The target is a zinc metalloprotease from Actinomycetes.

Target sequence: MKKSLHRGGWDALNLYATTAGAYLGWAYFPGLPDARQYLDGIVVDWESMPGASSRYATRYDLGHTATHEVGHWIHLHHVFNGACNNWGDYVDDTPPQRIATRGCPIGQDSCAEPGIDSIHNYMDYSYDSCYNQFTKGQAARMQDAWLHYRATG

Starting binder sequence: GRTYYNFYGKVNGENSRAELIVNEDRLVIEKFLLFGLLEKDFVDFDTKEELKKVVKENIELAKKLLSQ

Backbone model:
């Protein structure tokens, strides 16, 4: 399927909107071998796209599943990766986070380390209406990944 | 609590691994990651039975991906 539809090089984002079953979406990270380039891109469940269906109404219906998967495509991990352990998502300005967030629980703080949970960050599992940011540290990580993996076309 | 699954094998002739993290108390799959390659992202599940079905499917998927 992807073999016949994939277009462009490493600097081209291929987005596939399909029935994703139990997933909202998935993404391939940078660094695939050239022989596997046809796999590169992101998939989103079409029912999570704005105005497409009532299945995820009020939860995952503003198009930020795609935003989240693009984050992975440019080398970002979940903000809750590694729970409360340091270096979990490899970004200094995203505080450690023990749990994947549900909804938009203002003030959630799941780890003893300084900083509340990043529930508004696109790399959490919050509802779409809760998201509004990538951090400067995430932007730096994305920039590095673009230069090393994506800019080569 | 959380259950952690780790799988080891080969992808395109190179050693690789996959990680699956399941939180039955919250009815969520918190991670499906094929290292250096792929992450899958999930909705919350409505029942423990639905979670267990999808977990079983993802265990088999991880094994299949790591045998290529």
């Amino acid at each position: 399927m992807k073999k016949s539809l994939h277009r462009g090089g490493w600097d081209a984002l291929n987005l596939y909107a399909t029935t994703a079953g139990a997933y909202l979406g998935w993404a391939y990270f940078p660094g695939l071998p050239d022989a596997r380039q046809y796999l590169d891109g992101i998939v989103v469940d079409w029912e999570s796209m704005p105005g497409a269906s009532s299945r995820y109404a009020t939860r995952y219906d503003l198009g930020h599943t795609a935003t989240h998967e693009v984050g992975h495509w440019i080398h970002l991990h979940h903000v809750f990766n590694g729970a409360c352990n340091n270096w979990g998502d490899y970004v200094d300005d995203t505080p450690p986070q023990r749990i994947a967030t549900r909804g938009c629980p203002i003030g959630q703080d799941s780890c003893a380390e300084p900083g509340i949970d990043s529930i508004h960050n696109y790399m959490d599992y919050s509802y779409d209406s809760c998201y509004n940011q990538f951090t400067k540290g995430q932007a730096a990580r994305m920039q590095d990944a673009w230069l090393h993996y994506r800019a080569t076309g | 609590g959380r259950t952690y699954y780790n799988f080891y094998g080969k992808v395109n002739g190179e050693n690789s691994r996959a990680e699956l993290i399941v939180n039955e108390d919250r009815l969520v799959i918190e991670k499906f990651l094929l290292f250096g390659l792929l992450e899958k992202d999930f909705v919350d599940f409505d029942t423990k039975e639905e979670l267990k079905k999808v977990v079983k499917e993802n265990i088999e998927l991880a094994k299949k991906l790591l045998s290529q």

Every structure and every change in binding described here comes from computation, not measurement.

If Leu37Ile and Phe45Leu are applied to the starting binder, predicted binding stays about level. Ile37 keeps the backbone hydrogen bond to target Phe29 and the packing against target Tyr28, but no longer reaches target Leu32. In a binder loop, Leu45 only grazes target Ala22, where phenylalanine rested against it. These small losses seem tolerable, and the starting design remains the parent, the one on which further edits are made.

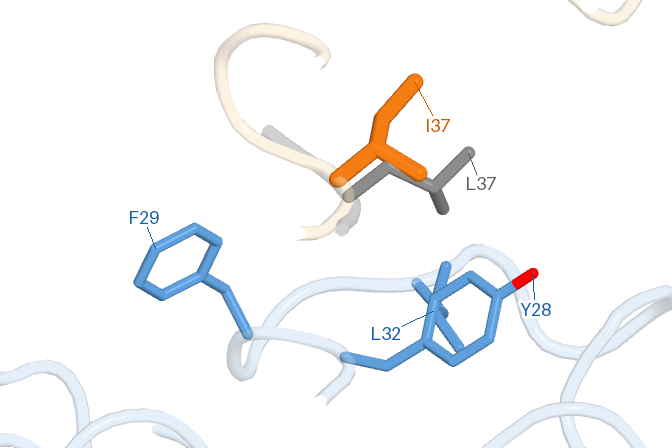
Leu37Ile beside target Tyr28, Phe29 and Leu32, with the old side chain in gray, the new one in orange and the target in blue. Dashes in these pictures mark polar contacts in a single prediction; only those that persist from model to model count as bonds in the text.

With Val43Pro in place, the binder is predicted to outbind the parent by a wide margin. Position 43 lies in the loop after the binder's fourth strand. Valine touches target Leu24 and Tyr56, and proline adds Tyr23 and Tyr60, while the backbone of binder Asp44 gains a hydrogen bond to Tyr60. Proline stacks well on aromatic rings and restricts its own backbone, so it may both fill this site and hold the loop in shape. This candidate becomes the parent.

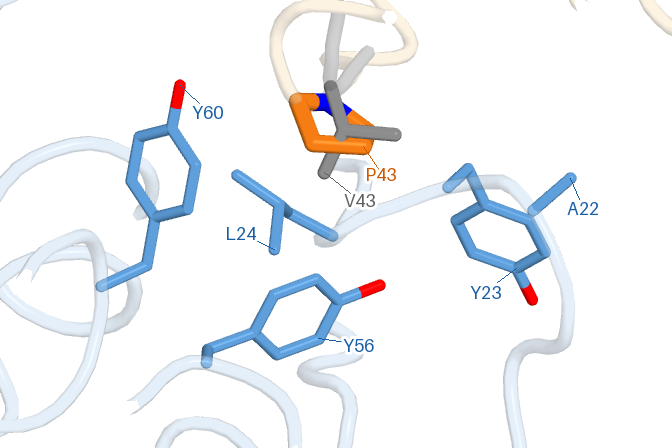
Val43Pro among target Tyr23, Leu24, Tyr56 and Tyr60.

Relative to the parent, Arg2Glu, Leu37Asn and Asn58Gln together give a better predicted binder. Glu2 gives up arginine's hydrogen bond to the backbone of target Arg98. Asn37, on the fourth strand, keeps the backbone bond to target Phe29 and settles against Tyr28. Gln58, on the helix, just reaches target Ala22. No single edit can be credited from these modest shifts, and all three are carried forward.

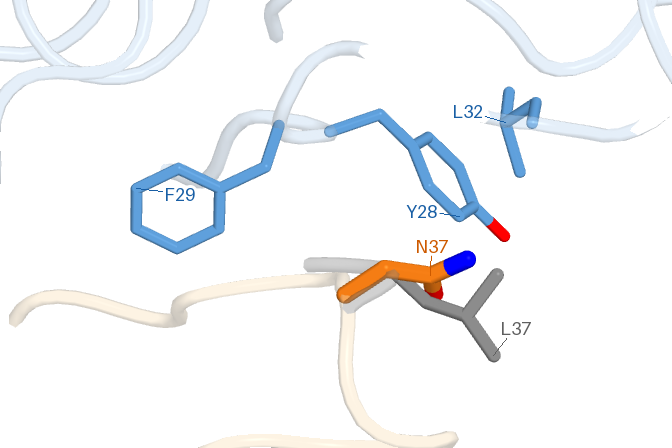
Leu37Asn near target Tyr28, Phe29 and Leu32.

Leu61Glu seems to leave predicted affinity intact. Neither side chain makes lasting contact with the target from this helix position, which probably explains why a new charge matters so little. The parent is kept.

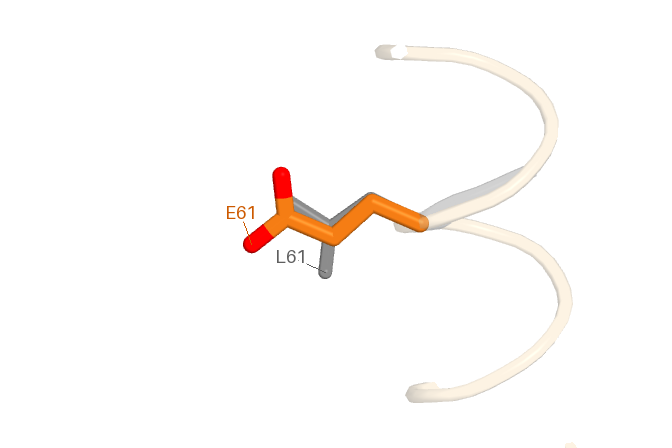
Leu61Glu, with no target residue close enough to draw.

For Asp41Ser, computed affinity falls below the parent's. Binder Asp41, on the fourth strand, hydrogen-bonds to target His68, His72, His78 and Tyr125. The histidines belong to the enzyme's zinc-binding motif. Serine keeps the backbone bonds to target Leu24 and Gly25 and replaces a close approach of like charges at target Glu69 with a hydrogen bond, but it loses the histidines and the tyrosine. The carboxylate's network is apparently worth more than relief from that repulsion, and Asp41 stays.

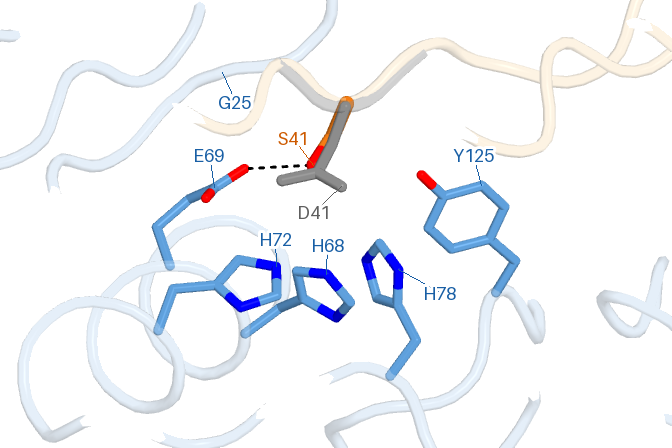
Asp41Ser facing target His68, Glu69, His72, His78 and Tyr125.

Val28Met with Lys40Asn likely makes a better binder than the parent, according to the prediction. On the third strand, Val28 touches only target Arg102, whereas the longer, flexible methionine also lies along Ala100, Thr101 and Tyr125. The neighboring binder residues Leu27 and Glu30 come into contact with the same target loop. Asn40 sits against target Tyr23 and Trp26 just as lysine did. The contacts point toward methionine, although this candidate alone cannot separate the edits. Both enter the parent.

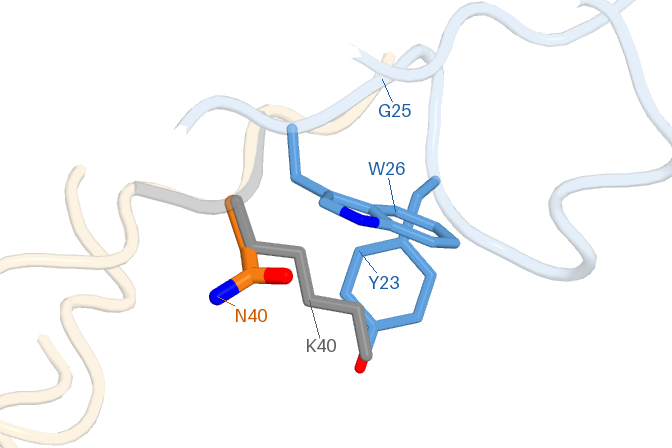
Lys40Asn beside target Tyr23, Gly25 and Trp26.

If Phe35Tyr is introduced, binding is expected to stay about the same. Either ring only brushes target Tyr28 from this binder loop, and the added hydroxyl finds no partner on the target. The edit is not kept.

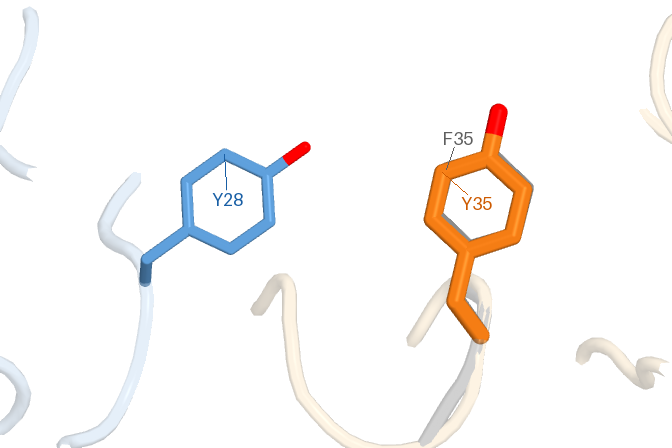
Phe35Tyr near target Tyr28.

With Asp44Ser in place, the binder appears to match the parent in predicted binding. In the loop after Pro43, Asp44 forms salt bridges with target Arg59 and Arg102 and hydrogen bonds with Tyr60 and Tyr127. Serine loses the salt bridges and the Tyr127 contact, yet keeps its bond to Tyr60 and the backbone bonds to Arg59 and Tyr60. The charge therefore looks dispensable, perhaps because water competes for these ion pairs. The parent retains aspartate.

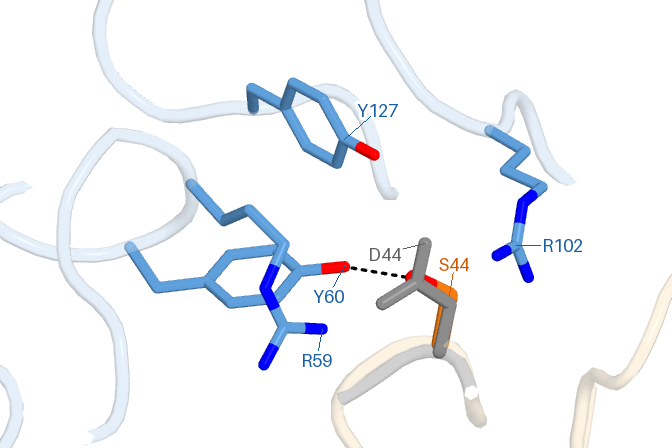
Asp44Ser among target Arg59, Tyr60, Arg102 and Tyr127.

Compared with the parent, Arg26Leu, Leu38Ser and Asp44Asn make a far poorer binder in the prediction. Leu26 still meets target Ile99 but cannot supply arginine's hydrogen bond to the backbone of target Ala100. Ser38 loses leucine's packing on target Trp26. Asn44 loses the salt bridges, the Tyr127 contact and the backbone bond to target Arg59. Since serine is tolerated at 44, the other two edits are the stronger suspects, though none is isolated. All are discarded.

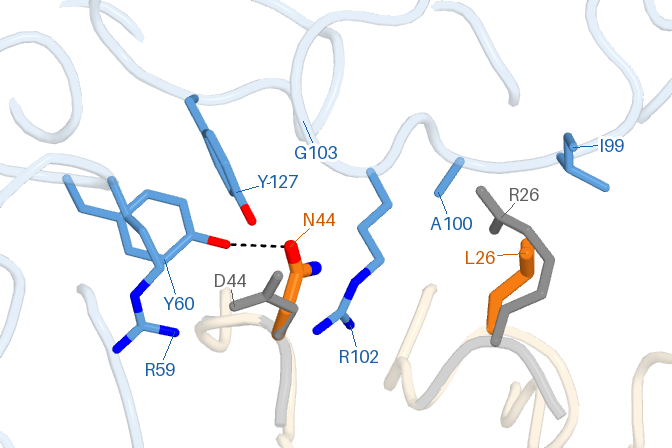
Asp44Asn and Arg26Leu with target Arg59, Tyr60, Ile99, Ala100, Arg102 and Tyr127.

Arg26Met, Glu39Ile and Pro43Ile together seem to diminish predicted affinity sharply. Met26 also lacks the bond to target Ala100, and binder Leu27 and Met28 lose contact with target Arg102. Ile39 keeps glutamate's contacts with target Phe29, His72 and His78, but places a nonpolar group beside the histidines. Ile43 touches the same residues as proline without its constraining ring. The contact changes only partly account for so large a drop, and the parent stands.

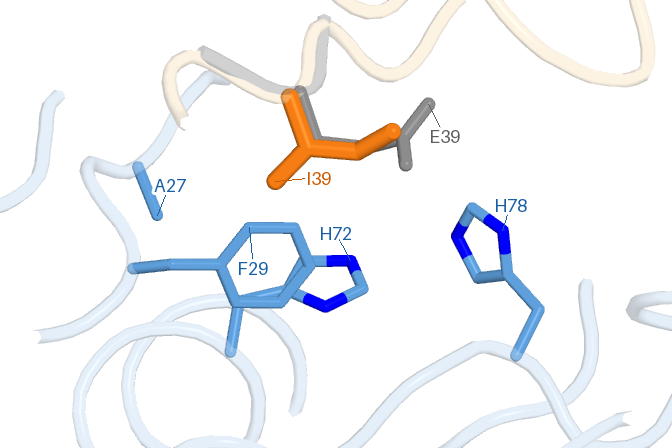
Glu39Ile beside target Ala27, Phe29, His72 and His78.

For Glu2Asp, Glu39Lys and Pro43Glu, computed affinity is far below the parent's. No reliable bound arrangement emerges, so only the old contacts can guide an explanation. Binder Glu2 has little contact to lose. Lys39 would reverse the charge beside target His72 and His78, and Glu43 would push a carboxylate against target Leu24, Tyr56 and Tyr60. Either could be costly, and the candidate is dropped.

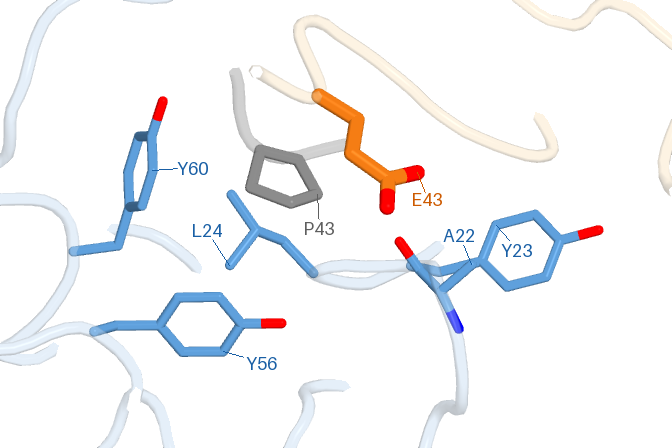
Pro43Glu, laid onto the parent's pose, among target Leu24, Tyr56 and Tyr60.

Arg26Lys, Phe32Pro and Leu38Ile likely give a much poorer binder, again with no dependable predicted pose. Lysine may not reproduce arginine's bond to target Ala100, and isoleucine may fit target Trp26 and Tyr28 differently from leucine. Binder Phe32 scarcely meets the target, but proline there removes a backbone NH from the third strand and could disturb the fold. The cause is unresolved, and the parent is unchanged.

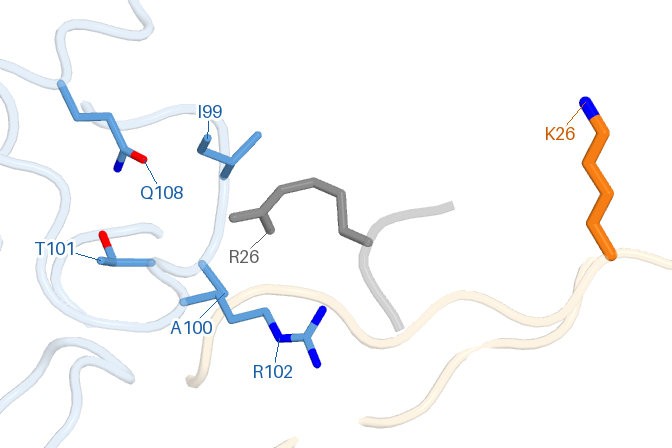
Arg26Lys, laid onto the parent's pose, near target Ile99, Ala100, Thr101 and Arg102.

If Pro43Leu alone is applied, predicted binding drops steeply. Leucine still touches target Leu24, Tyr56 and Tyr60, and even adds packing and a backbone bond with Ala22. Next door, however, binder Asp44 loses its backbone bonds to target Arg59 and Tyr60. Since valine also fares much worse than proline, the site seems to reward the loop shape that proline sets more than hydrophobic bulk. Proline stays.

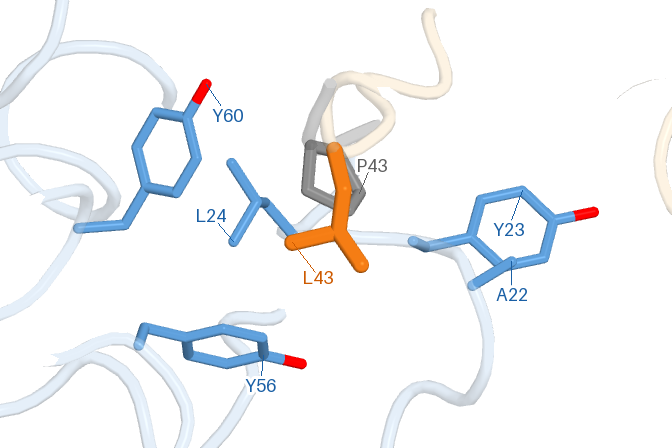
Pro43Leu among target Ala22, Leu24, Tyr56 and Tyr60.

With Glu30Arg in place, the binder is computed to roughly equal the parent. From the third strand, glutamate rests on target Ala100, whereas arginine reaches target Phe80 and hydrogen-bonds to the backbones of Phe80 and Arg98. The new bonds may only repay the cost of ordering a long side chain and stripping away its water. The edit is not adopted.

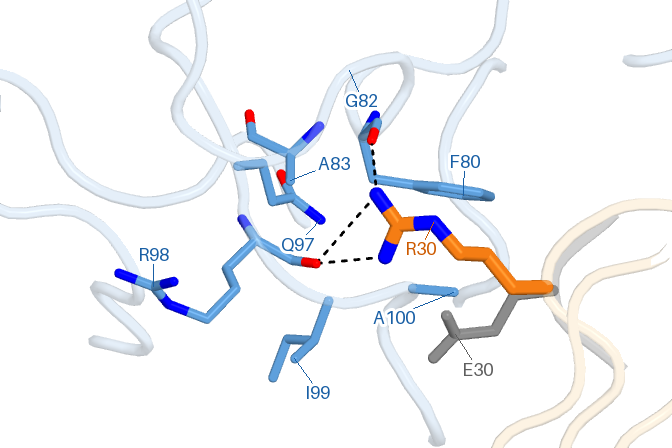
Glu30Arg near target Phe80, Arg98 and Ala100.

Relative to the parent, Asn37Phe and Phe42Gln make a poorer predicted binder. Phe37 keeps the backbone bond to target Phe29 and spreads beyond Tyr28 onto Pro30, Gly31 and Leu32. In the binder's loop, Gln42 still touches target Tyr23 but loses phenylalanine's contact with Ala22. Losing that aromatic cover may outweigh the added packing, or the ring at 37 may itself be unfavorable. Neither edit is kept.

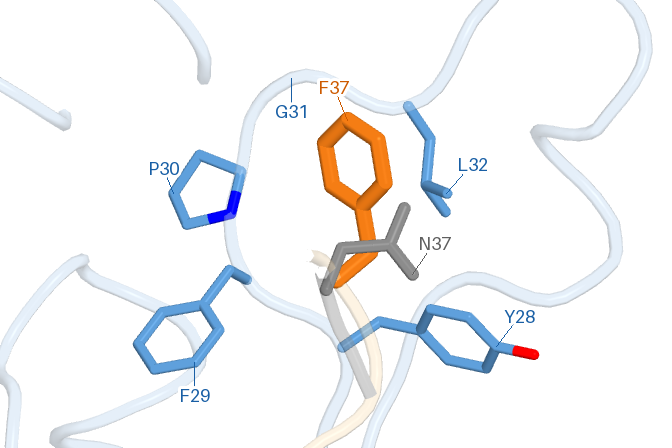
Asn37Phe against target Tyr28, Phe29, Pro30, Gly31 and Leu32.

Asp41Gly, Pro43Met and Asp44Val seem to reduce predicted affinity greatly, and the complex cannot be modelled with confidence. Glycine removes the carboxylate that engages target His72, His78 and Tyr125, methionine removes the proline ring, and valine has no side-chain group to bond with target Tyr60. The loss is consistent with the single edits at 41 and 43. The parent remains.

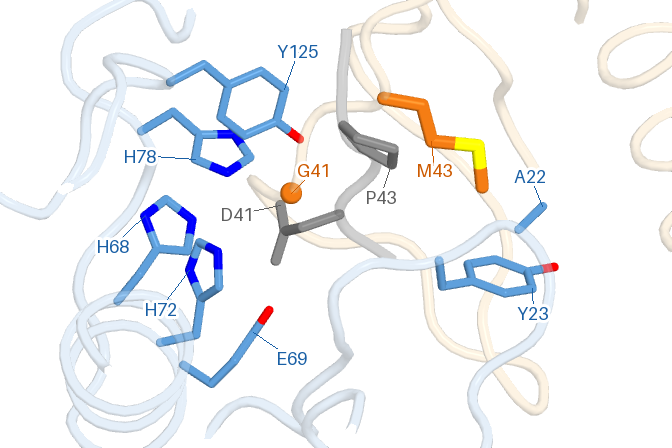
Asp41Gly and Pro43Met, laid onto the parent's pose, near target Tyr23, His68, His72, His78 and Tyr125.

For Glu2Arg and Asn40Lys, which both restore starting residues, computed affinity is about the parent's. Arg2 regains its bond to the backbone of target Arg98, and Lys40 lies against target Tyr23 and Trp26 as asparagine does. Unless their effects cancel, neither position matters much among these side chains, which suggests that Val28Met supplied the gain it shared with Lys40Asn. The reversions are not kept.

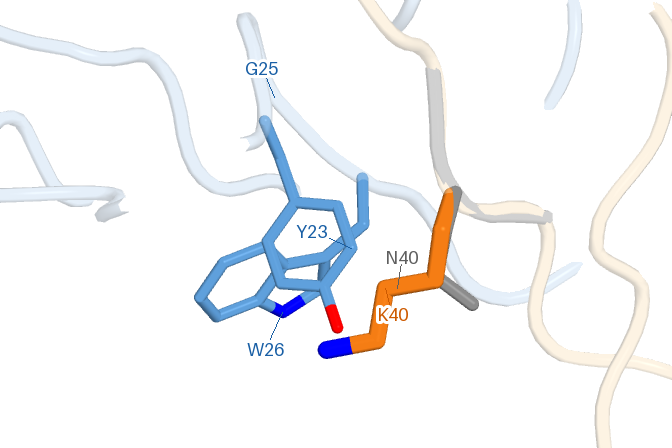
Asn40Lys beside target Tyr23, Gly25 and Trp26.

Val54Met likely gives a poorer binder than the parent in the model. Both side chains touch target Ala22 from the binder's helix. Binder Glu39 loses contact with target Phe29, and binder Asp44 its backbone bond to target Arg59, but the preceding candidate loses both without evident cost. Methionine may be too long for the space, though the contacts do not establish this. Valine stays.

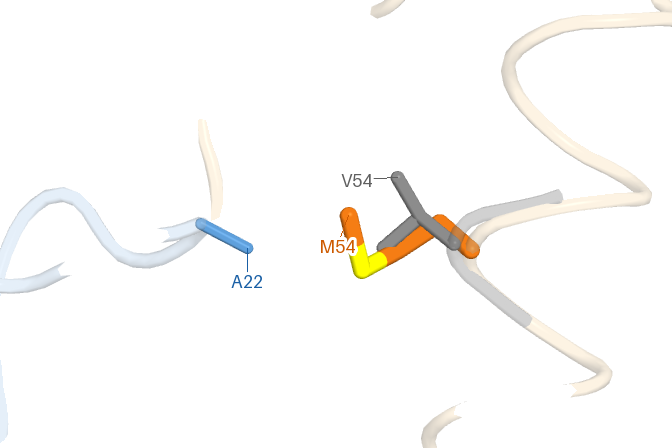
Val54Met next to target Ala22.

If Met28Ala is applied, binding is predicted to weaken. Alanine is too short to keep any of methionine's packing on target Ala100, Thr101, Arg102 and Tyr125, and binder Leu27 also loses contact with Arg102. A new salt bridge from binder Asp46 to that arginine does not compensate. This single edit supports a real contribution from methionine in the model, and Met28 is retained.

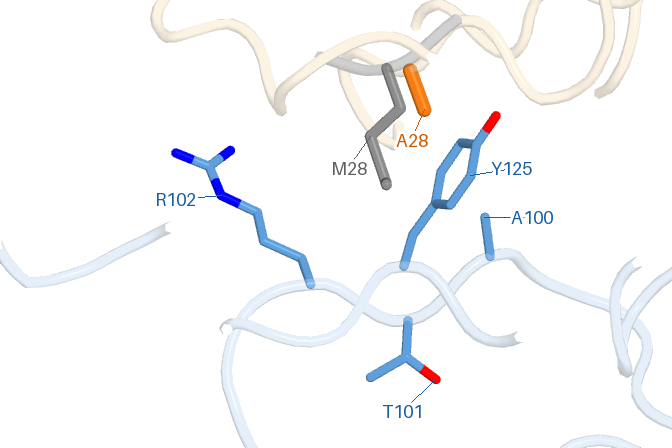
Met28Ala with target Ala100, Thr101, Arg102 and Tyr125.

The best design overall is thus the last parent, carrying Arg2Glu, Val28Met, Leu37Asn, Lys40Asn, Val43Pro and Asn58Gln. It is predicted to bind far better than the starting design, through a confidently modelled interface.

Final binder sequence: GETYYNFYGKVNGENSRAELIVNEDRLMIEKFLLFGNLENDFPDFDTKEELKKVVKEQIELAKKLLSQ

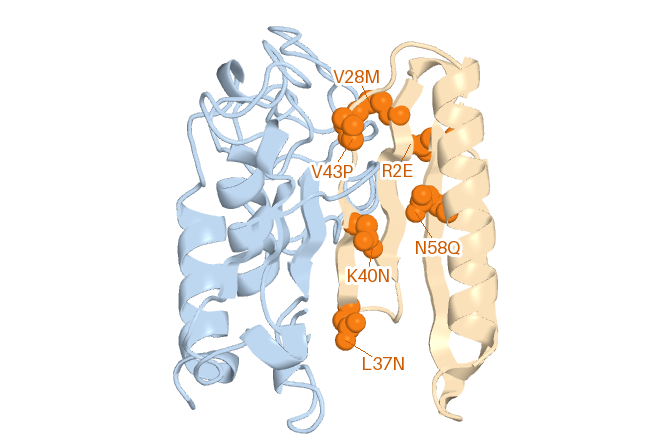
The whole final complex, with the target in pale blue, the binder in pale orange and the side chains that differ from the start as orange spheres.

The predictions favor a binder whose fourth strand pairs, through the backbones of residues 37, 39 and 41, with the target stretch from Leu24 to Phe29. Three binder side chains have the clearest support: aspartate at 41 for the target's histidines and Tyr125, proline at 43 against target Leu24, Tyr56 and Tyr60, and a long nonpolar methionine at 28 along target Ala100 to Arg102. Valine is preferred to methionine at 54. Binder Arg26, Leu38, Glu39 and Phe42 are prudent to keep, although each is changed only alongside other edits.

Binder positions 2, 30, 35, 40 and 61 appear tolerant of the substitutions tried, and position 44 accepts a small polar residue without a charge. The predictions disfavor removing the carboxylate at 41, trading the proline for an open hydrophobic chain, shortening residue 28 and, less certainly, placing proline in the third strand. Extra contacts alone are no guarantee of better predicted binding, particularly when they displace the backbone bonds that seat the binder's loop.